The target is PTS glucose transporter subunit IIA from Sporomusaceae bacterium SG130.

Target sequence: MFGLFSKKSQLLAPLDGSVIAIDQVPDAVFAQKTVGDGAAIADVTGDLVCAPADGSLEMVFHTNHAFVVKTTDELEVLVHIGINTVELKGQGFERLVEPGTAVKAGQPIIRIDRSVILGAGLSLVTPVVITNGALLSSLEAAVGKTVKAGQDMLLSYKQK

Starting minibinder: MRYTAQEIHRVAEAGLRALKSMPPADRRESRAIVKRLRQILDRMAAGELSEGFSDIIAVTIARLIRRLLELIEKNQ

A model of the two together, with the target as the first chain:
Amino acid sequence: MFGLFSKKSQLLAPLDGSVIAIDQVPDAVFAQKTVGDGAAIADVTGDLVCAPADGSLEMVFHTNHAFVVKTTDELEVLVHIGINTVELKGQGFERLVEPGTAVKAGQPIIRIDRSVILGAGLSLVTPVVITNGALLSSLEAAVGKTVKAGQDMLLSYKQK
Amino acid sequence: MRYTAQEIHRVAEAGLRALKSMPPADRRESRAIVKRLRQILDRMAAGELSEGFSDIIAVTIARLIRRLLELIEKNQ
């Protein structure tokens, strides 16, 4: 019996913490999947936000609180660091890689200062969503796991 | 690029009209895109999209519309 049917691909956790389901994000736009399906990192303990996959850094928002990686298999993955963190106007965020650059899974993209973000009263919960999920036949999140940035799987998926 | 609600609505309707000319995979993708655009329109009308997400939503809309127009054009 041939045991291999199709190869699943994965997105790595971009940030140290615990994995929660997307519907547990404390913002309805993410929780209702308006931006896309995915998961989030809660209980954030790290300061480096890494690329979730090999690909291209398509966009970094000018306030450095979010970025988009286009994976080598054409997924568009948004990493949005914290909730309402655009309000910090870049304070507490340092861009490490410019858009248009090829990136590797686990490569640091943004460095954060958690004390600045938390000191402003903002959540560090970090949604990771696929904005072009119509390409997928399956998407599974490692909900309930503790993960290390660039090392542990966050999402596994198959394309159609 | 930013699209008005009327422009988003028009592209979504064009996508629905084009479904009959599409192979099954393209039809499924196009339906999913239209559903996403309609969800965004509903939230815009309800005033539920915060200023903090405006650039992210604009990028999302632009990418969805571009892909839908490609699917329509490909299957004309």

All structures and binding outcomes here are computational estimates, and none has been measured.

The first variant makes three changes to the binder: p.Glu29Leu and p.Arg43Tyr in helix 2, and p.Leu64Tyr in helix 3. The model suggests that they leave affinity lower than before. Binder Arg43 hydrogen-bonds to and rests against target Gln32 and Thr34, while the other two original residues only graze the target. Losing the arginine is a plausible cause, but the variant cannot be placed reliably. The starting design remains the current lead.

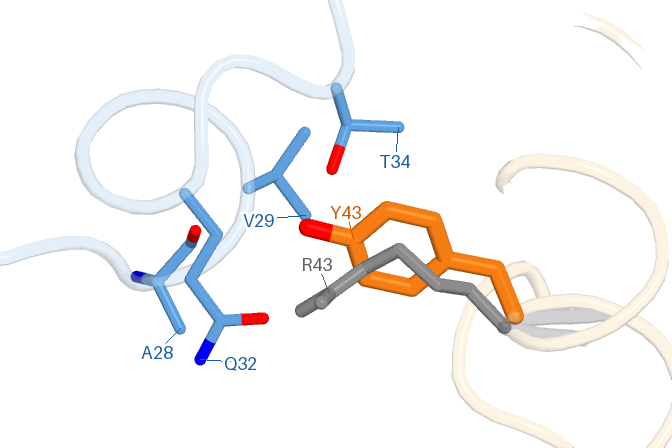
The p.Arg43Tyr change, laid onto the earlier design's pose near target Gln32 and Thr34, with the old side chain gray, the new one orange and target residues blue. Throughout, dashed lines are the polar contacts of just the one model drawn; a bond that most other predictions lack is treated as absent in the text.

Pairing p.Arg36Tyr with p.Thr60Gln is a predicted loss for binding. In the current lead, Arg36 of helix 2 hydrogen-bonds to the backbone of target Thr34 and Val35, and Thr60 of helix 3 skims that valine. No dependable complex emerges for the variant. A rigid ring or a longer polar side chain may fit poorly here.

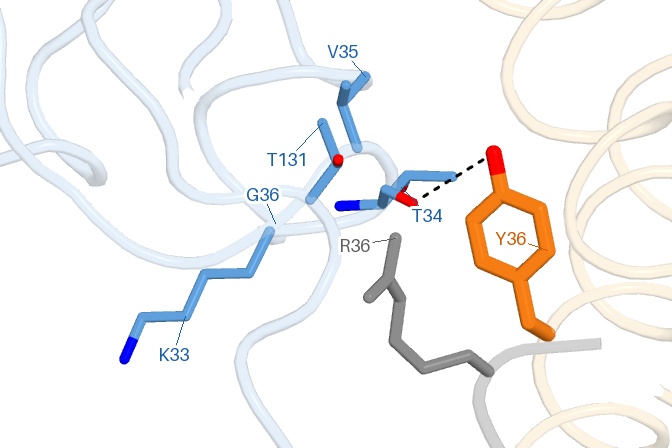
The p.Arg36Tyr change beside target Thr34 and Val35.

Were the binder to take on p.Arg43Ile alone, the expected result would be a loss of binding. Isoleucine's side chain cannot make arginine's hydrogen bonds to target Gln32 and Thr34, and the binding arrangement becomes uncertain. This suggests that reach and polarity matter at this position.

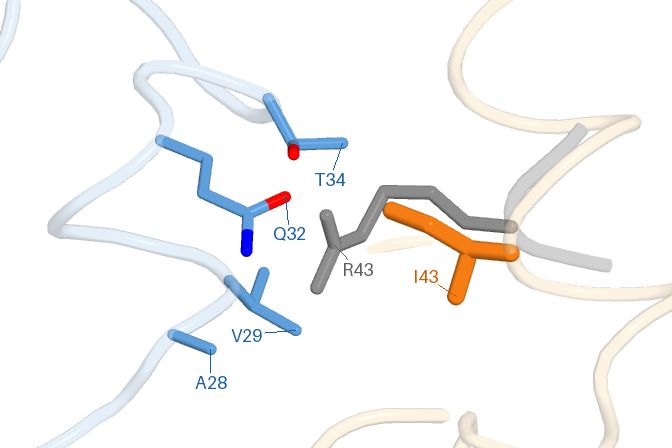
The p.Arg43Ile change beside target Gln32 and Thr34.

The variant with p.Leu49Met and p.Arg63Gln is predicted to be a worse binder. The binder's loop residue Leu49 brushes target Val29, while its Arg63, in helix 3, forms salt bridges with target Glu58 and Glu76. Glutamine gives up that charge, but without a trustworthy complex neither change can be singled out.

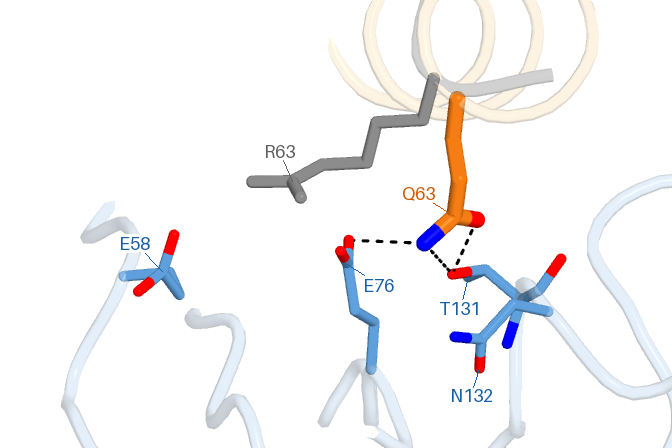
The p.Arg63Gln change near target Glu58 and Glu76.

The model suggests that p.Arg36Lys, p.Arg43Leu and p.Leu49Glu together lower affinity. They remove both arginines that hydrogen-bond to the target's Gln32 to Val35 stretch and put an acid near the nonpolar target Val29. Any of these could contribute, and the new contacts are unresolved.

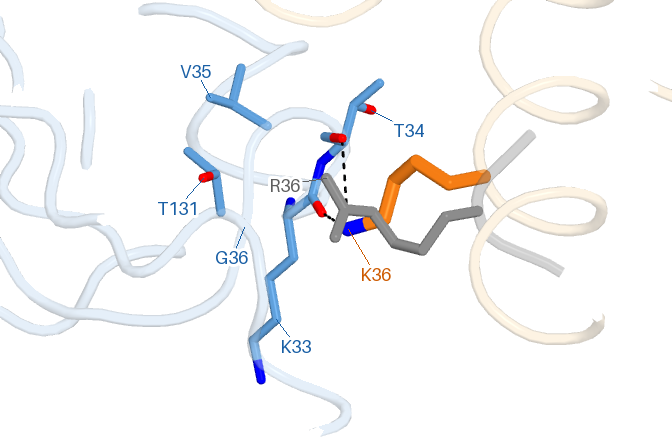
The p.Arg36Lys change beside target Thr34 and Val35.

On its own, p.Arg63Met is about binding-neutral in the model. The salt bridges to target Glu58 and Glu76 give way to packing against target Val68, Glu76 and Thr131. A long, flexible, nonpolar side chain apparently makes up for the lost charge pairs, so a positive charge is not essential here. The starting design is still the current lead.

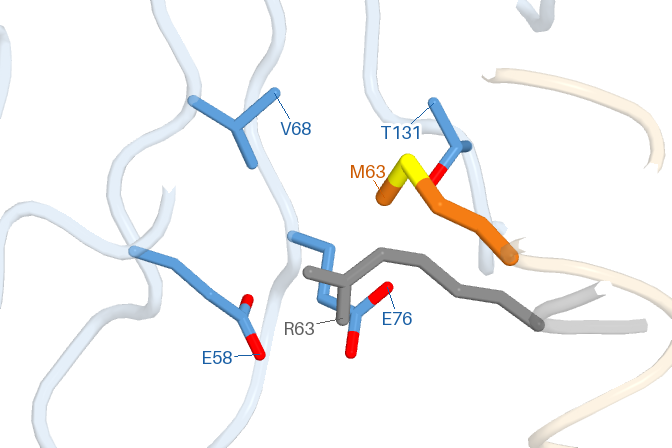
The p.Arg63Met change among target Glu58, Val68, Glu76 and Thr131.

Were the binder to adopt p.Arg36Gln and p.Thr60Val, the computed result would be improved binding. Binder Gln36 keeps the hydrogen bonds to the backbone of target Thr34 and Val35. Binder Val60, with a methyl in place of threonine's hydroxyl, settles against target Val35, a likely better match for that nonpolar side chain. Elsewhere, binder Ala32 gains contact with target Ala134, and binder Ile56 loses contact with target Val35. Both changes enter the current lead, with their separate shares unknown.

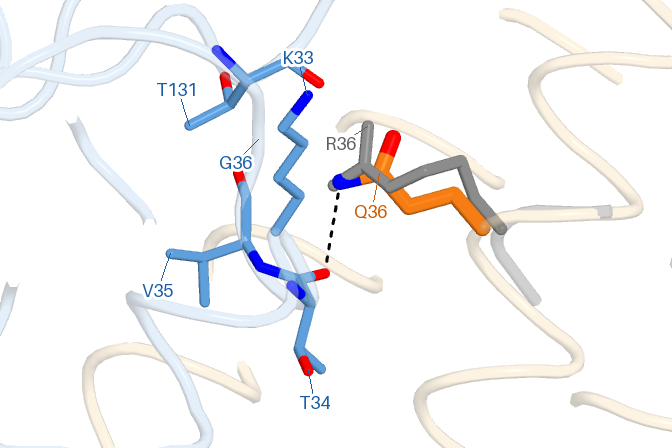
The p.Arg36Gln change near target Thr34, Val35 and Thr131.

Adding p.Arg28Asp and p.Ile40Met in helix 2 probably makes a better binder, by the model's estimate. Binder Arg28 sits close to the likewise positive target Lys160, whereas the aspartate has no persistent target contact. Position 40 only grazes target Thr34 with either residue. Relief of charge repulsion is a reasonable reading, though it is not tested alone. Binder Glu29 loses its packing against target Ala134. Both changes carry forward.

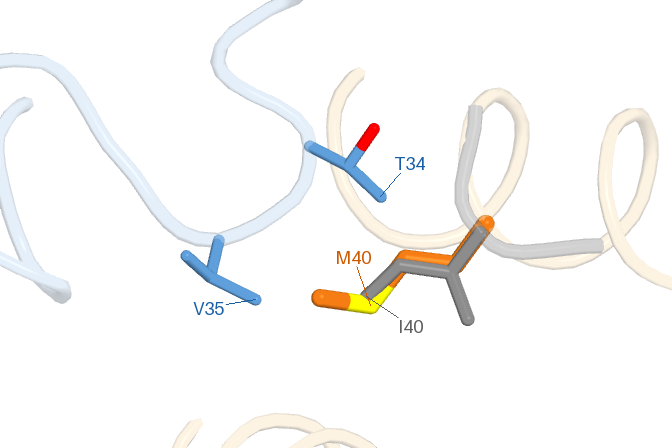
The p.Ile40Met change beside target Thr34 and Val35.

The model suggests that p.Gln36Leu with p.Met40Phe leaves affinity far lower than before. In the current lead's structure, both binder residues now touch the area around target Thr34 only lightly, and the variant has no reliable placement. Such faint contacts do not explain so large a drop, although losing a polar amide or adding a bulky ring might. Neither change is kept.

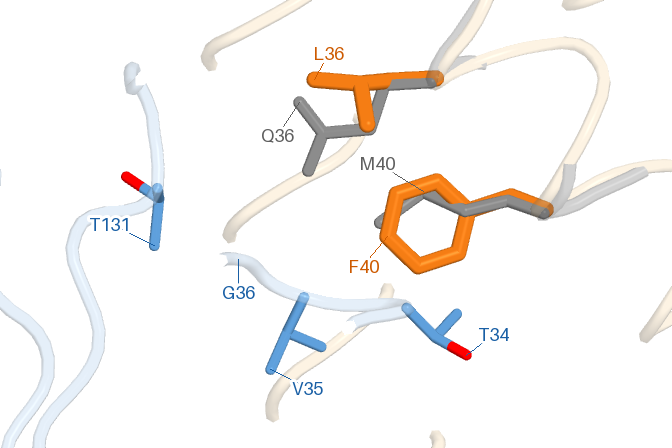
The p.Gln36Leu and p.Met40Phe changes, laid onto the earlier design's pose near target Thr34, Val35, Gly36 and Thr131.

The combination of p.Arg63Lys and p.Leu64Met is a large predicted loss for binding. Lysine retains the salt bridges to target Glu58 and Glu76 but lacks arginine's packing against them, and binder position 64 still only skims target Thr131. Binder Asp55 loses contact with target Phe61, while binder Gln36 gains a hydrogen bond to the backbone of target Val35. Since methionine is tolerated at position 63, packing may count for more than charge there, though p.Leu64Met could also be responsible. The current lead stands.

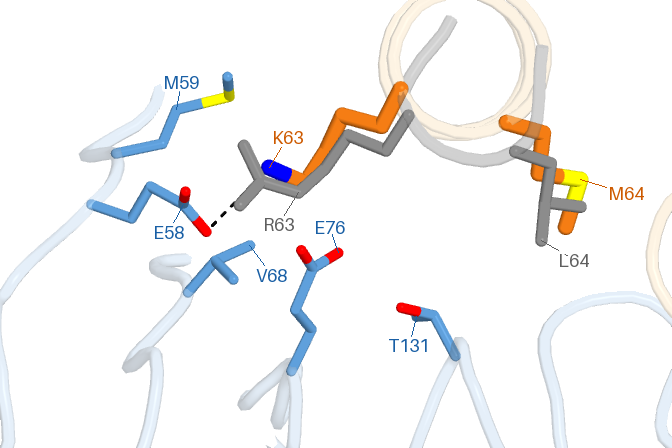
The p.Arg63Lys and p.Leu64Met changes near target Glu58, Glu76 and Thr131.

Were the binder to take on p.Glu29Asn, the modelled result would be a large loss of binding. The glutamate brushes target Ala134 and Leu135, and the shorter, neutral asparagine brushes only Leu135. Binder Asp55 again loses target Phe61. These small shifts do not account for the size of the effect. The glutamate stays.

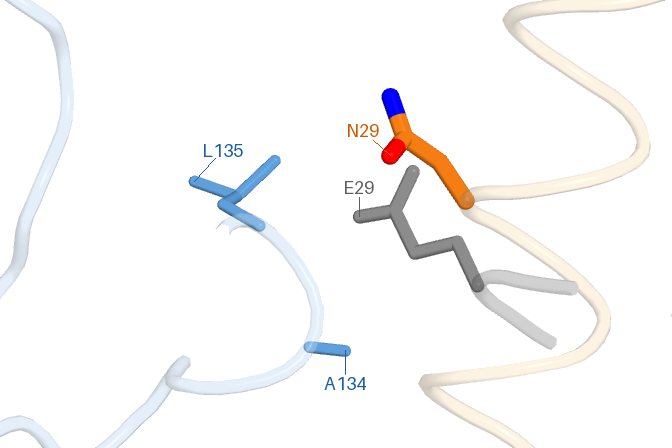
The p.Glu29Asn change beside target Ala134 and Leu135.

With p.Glu29Pro, p.Ala32Tyr and p.Leu49Met, the prediction is a far worse binder. In the current lead, Ala32 lies against target Ala134 and Leu49 against target Val29, but the variant yields no credible complex. Proline may distort helix 2, and tyrosine may be too large for alanine's space. All three changes are dropped.

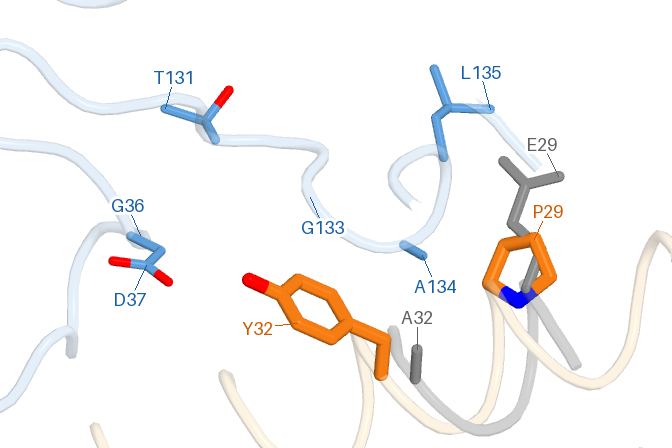
The p.Ala32Tyr and p.Glu29Pro changes near target Gly133, Ala134 and Leu135.

The model suggests that p.Phe53Arg, in helix 3, leaves affinity higher than before. Phenylalanine lies against target Asp27, Val29 and Phe30. Arginine keeps the contacts with Asp27 and Val29, adding a salt bridge to Asp27 and a hydrogen bond to target Asn84. Its nonpolar stem and charged tip seem to suit this mixed surface. Binder Ile56 and Ile57 pick up target Phe30 and Thr34 respectively, while binder Arg43, Leu49 and Asp55 each give up some packing. This variant becomes the current lead.

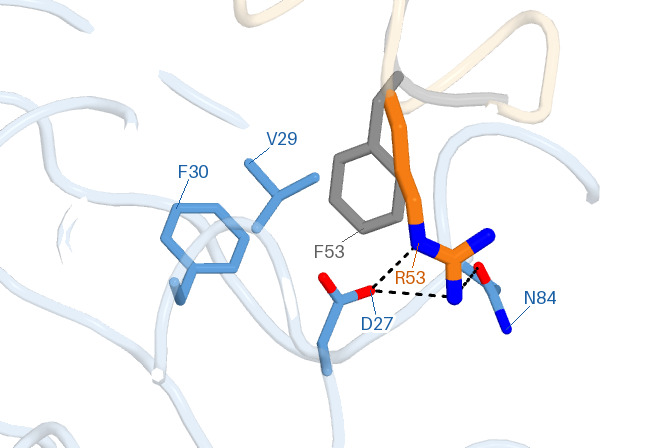
The p.Phe53Arg change among target Asp27, Val29, Phe30 and Asn84.

Together, p.Met40Ile and p.Arg43Ala are a large computed loss for binding. Binder position 40 stays marginal, but alanine keeps none of arginine's hydrogen bonds to target Gln32 and Thr34. Binder Gln36 and Val60 also lose their hold on target Thr131, and binder Ile57 on target Thr34, although binder Ile56 gains target Phe61. The earlier p.Arg43Ile result makes the missing arginine the likelier cause. The pair is set aside.

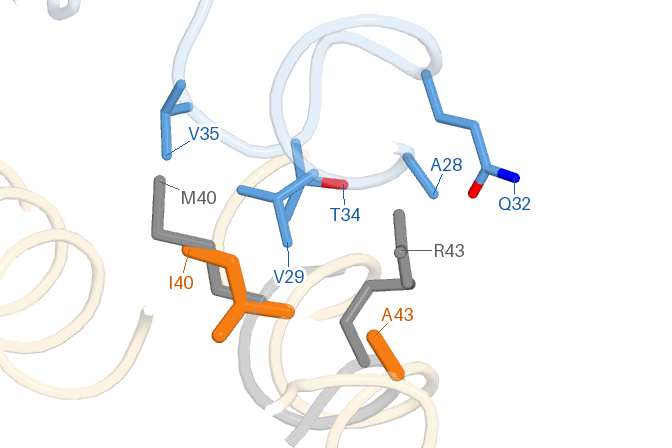
The p.Arg43Ala and p.Met40Ile changes near target Gln32, Thr34 and Val35.

Were the binder to carry p.Ile57Val in helix 3, weaker binding would be expected. Isoleucine fits against target Val29 and Thr34, whereas valine, one carbon smaller, only grazes target Val29 and Val35. Binder Gln36 loses its hydrogen bond to the backbone of target Thr131, while binder Ile56 gains target Phe61. The extra reach appears useful, and isoleucine is retained.

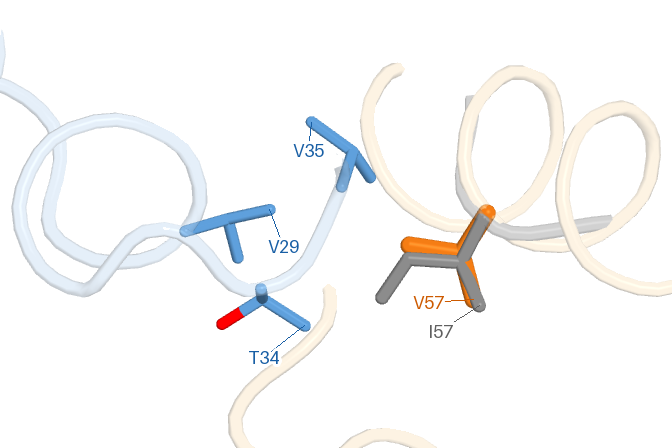
The p.Ile57Val change among target Val29, Thr34 and Val35.

For p.Gly52Asp, p.Arg53Asp and p.Arg63Met together, the computed verdict is probably a better binder. Binder Gly52, in helix 3, scarcely meets target Val86. Aspartate there hydrogen-bonds to target His65 and His80 and to the backbone of target Asn84 and Thr85, and nestles against target His80, Asn84 and Val86. Histidines and backbone amides are natural partners for a carboxylate.

Binder Asp53 still touches target Val29, but loses arginine's polar bonds and puts a negative charge near target Asp27. Binder Met63 again lies against target Val68, Glu76 and Thr131. Binder Glu51 and Ile56 gain target Val86 and Phe61 respectively, while binder Arg43 loses its bond to target Gln32 and binder Ile57 its contact with target Thr34. The network around binder Asp52 plausibly outweighs the repulsion, though no variant isolates it. All three changes are kept.

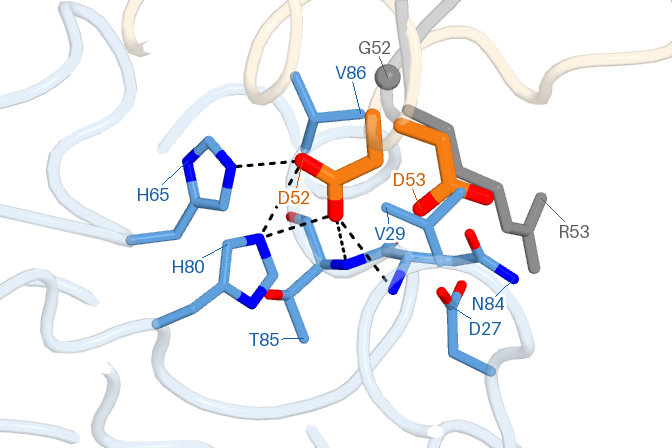
The p.Gly52Asp and p.Arg53Asp changes near target Asp27, His65, His80, Asn84 and Val86.

This variant is the best design overall, with a confidently modelled interface and far better predicted binding than the start.

Final sequence: MRYTAQEIHRVAEAGLRALKSMPPADRDESRAIVKQLRQMLDRMAAGELSEDDSDIIAVVIAMLIRRLLELIEKNQ

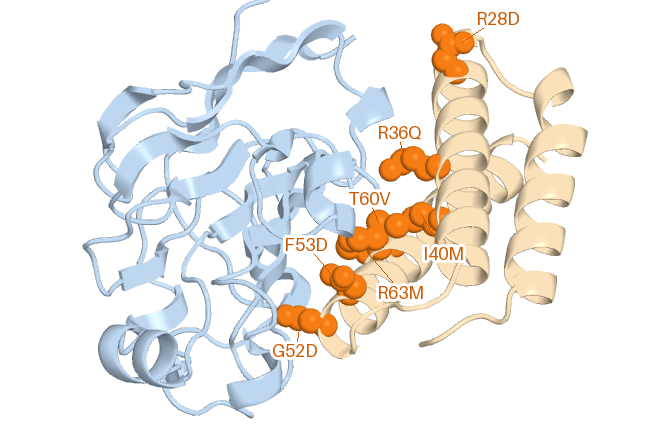
The whole final complex, with the target pale blue, the binder pale orange and side chains that differ from the start as orange spheres.

The predictions favor a nonpolar face on binder helix 3, where Ile56, Ile57, Val59 and Val60 cover target Val29, Phe30, Val35, Met59 and Phe61. Beside that face, they favor an aspartate at binder position 52 reaching target His65, His80 and the nearby backbone, although the evidence comes from a combined change. Binder position 63 accepts a long side chain that packs, either arginine or methionine. At position 53, arginine beats phenylalanine, while the final aspartate is never tested alone and may be a cost.

On binder helix 2, the favored designs have Arg43 against target Thr34, a polar Gln36 within reach of the target backbone, a small Ala32 against target Ala134, and Glu29 beside target Leu135. The predictions argue against replacing binder Arg43 or Glu29 and against shortening Ile57. More tentatively, since these come from combined changes, they also discourage a positive charge near target Lys160, proline within helix 2, aromatic rings at binder positions 32, 36 and 40, and lysine or glutamine at position 63.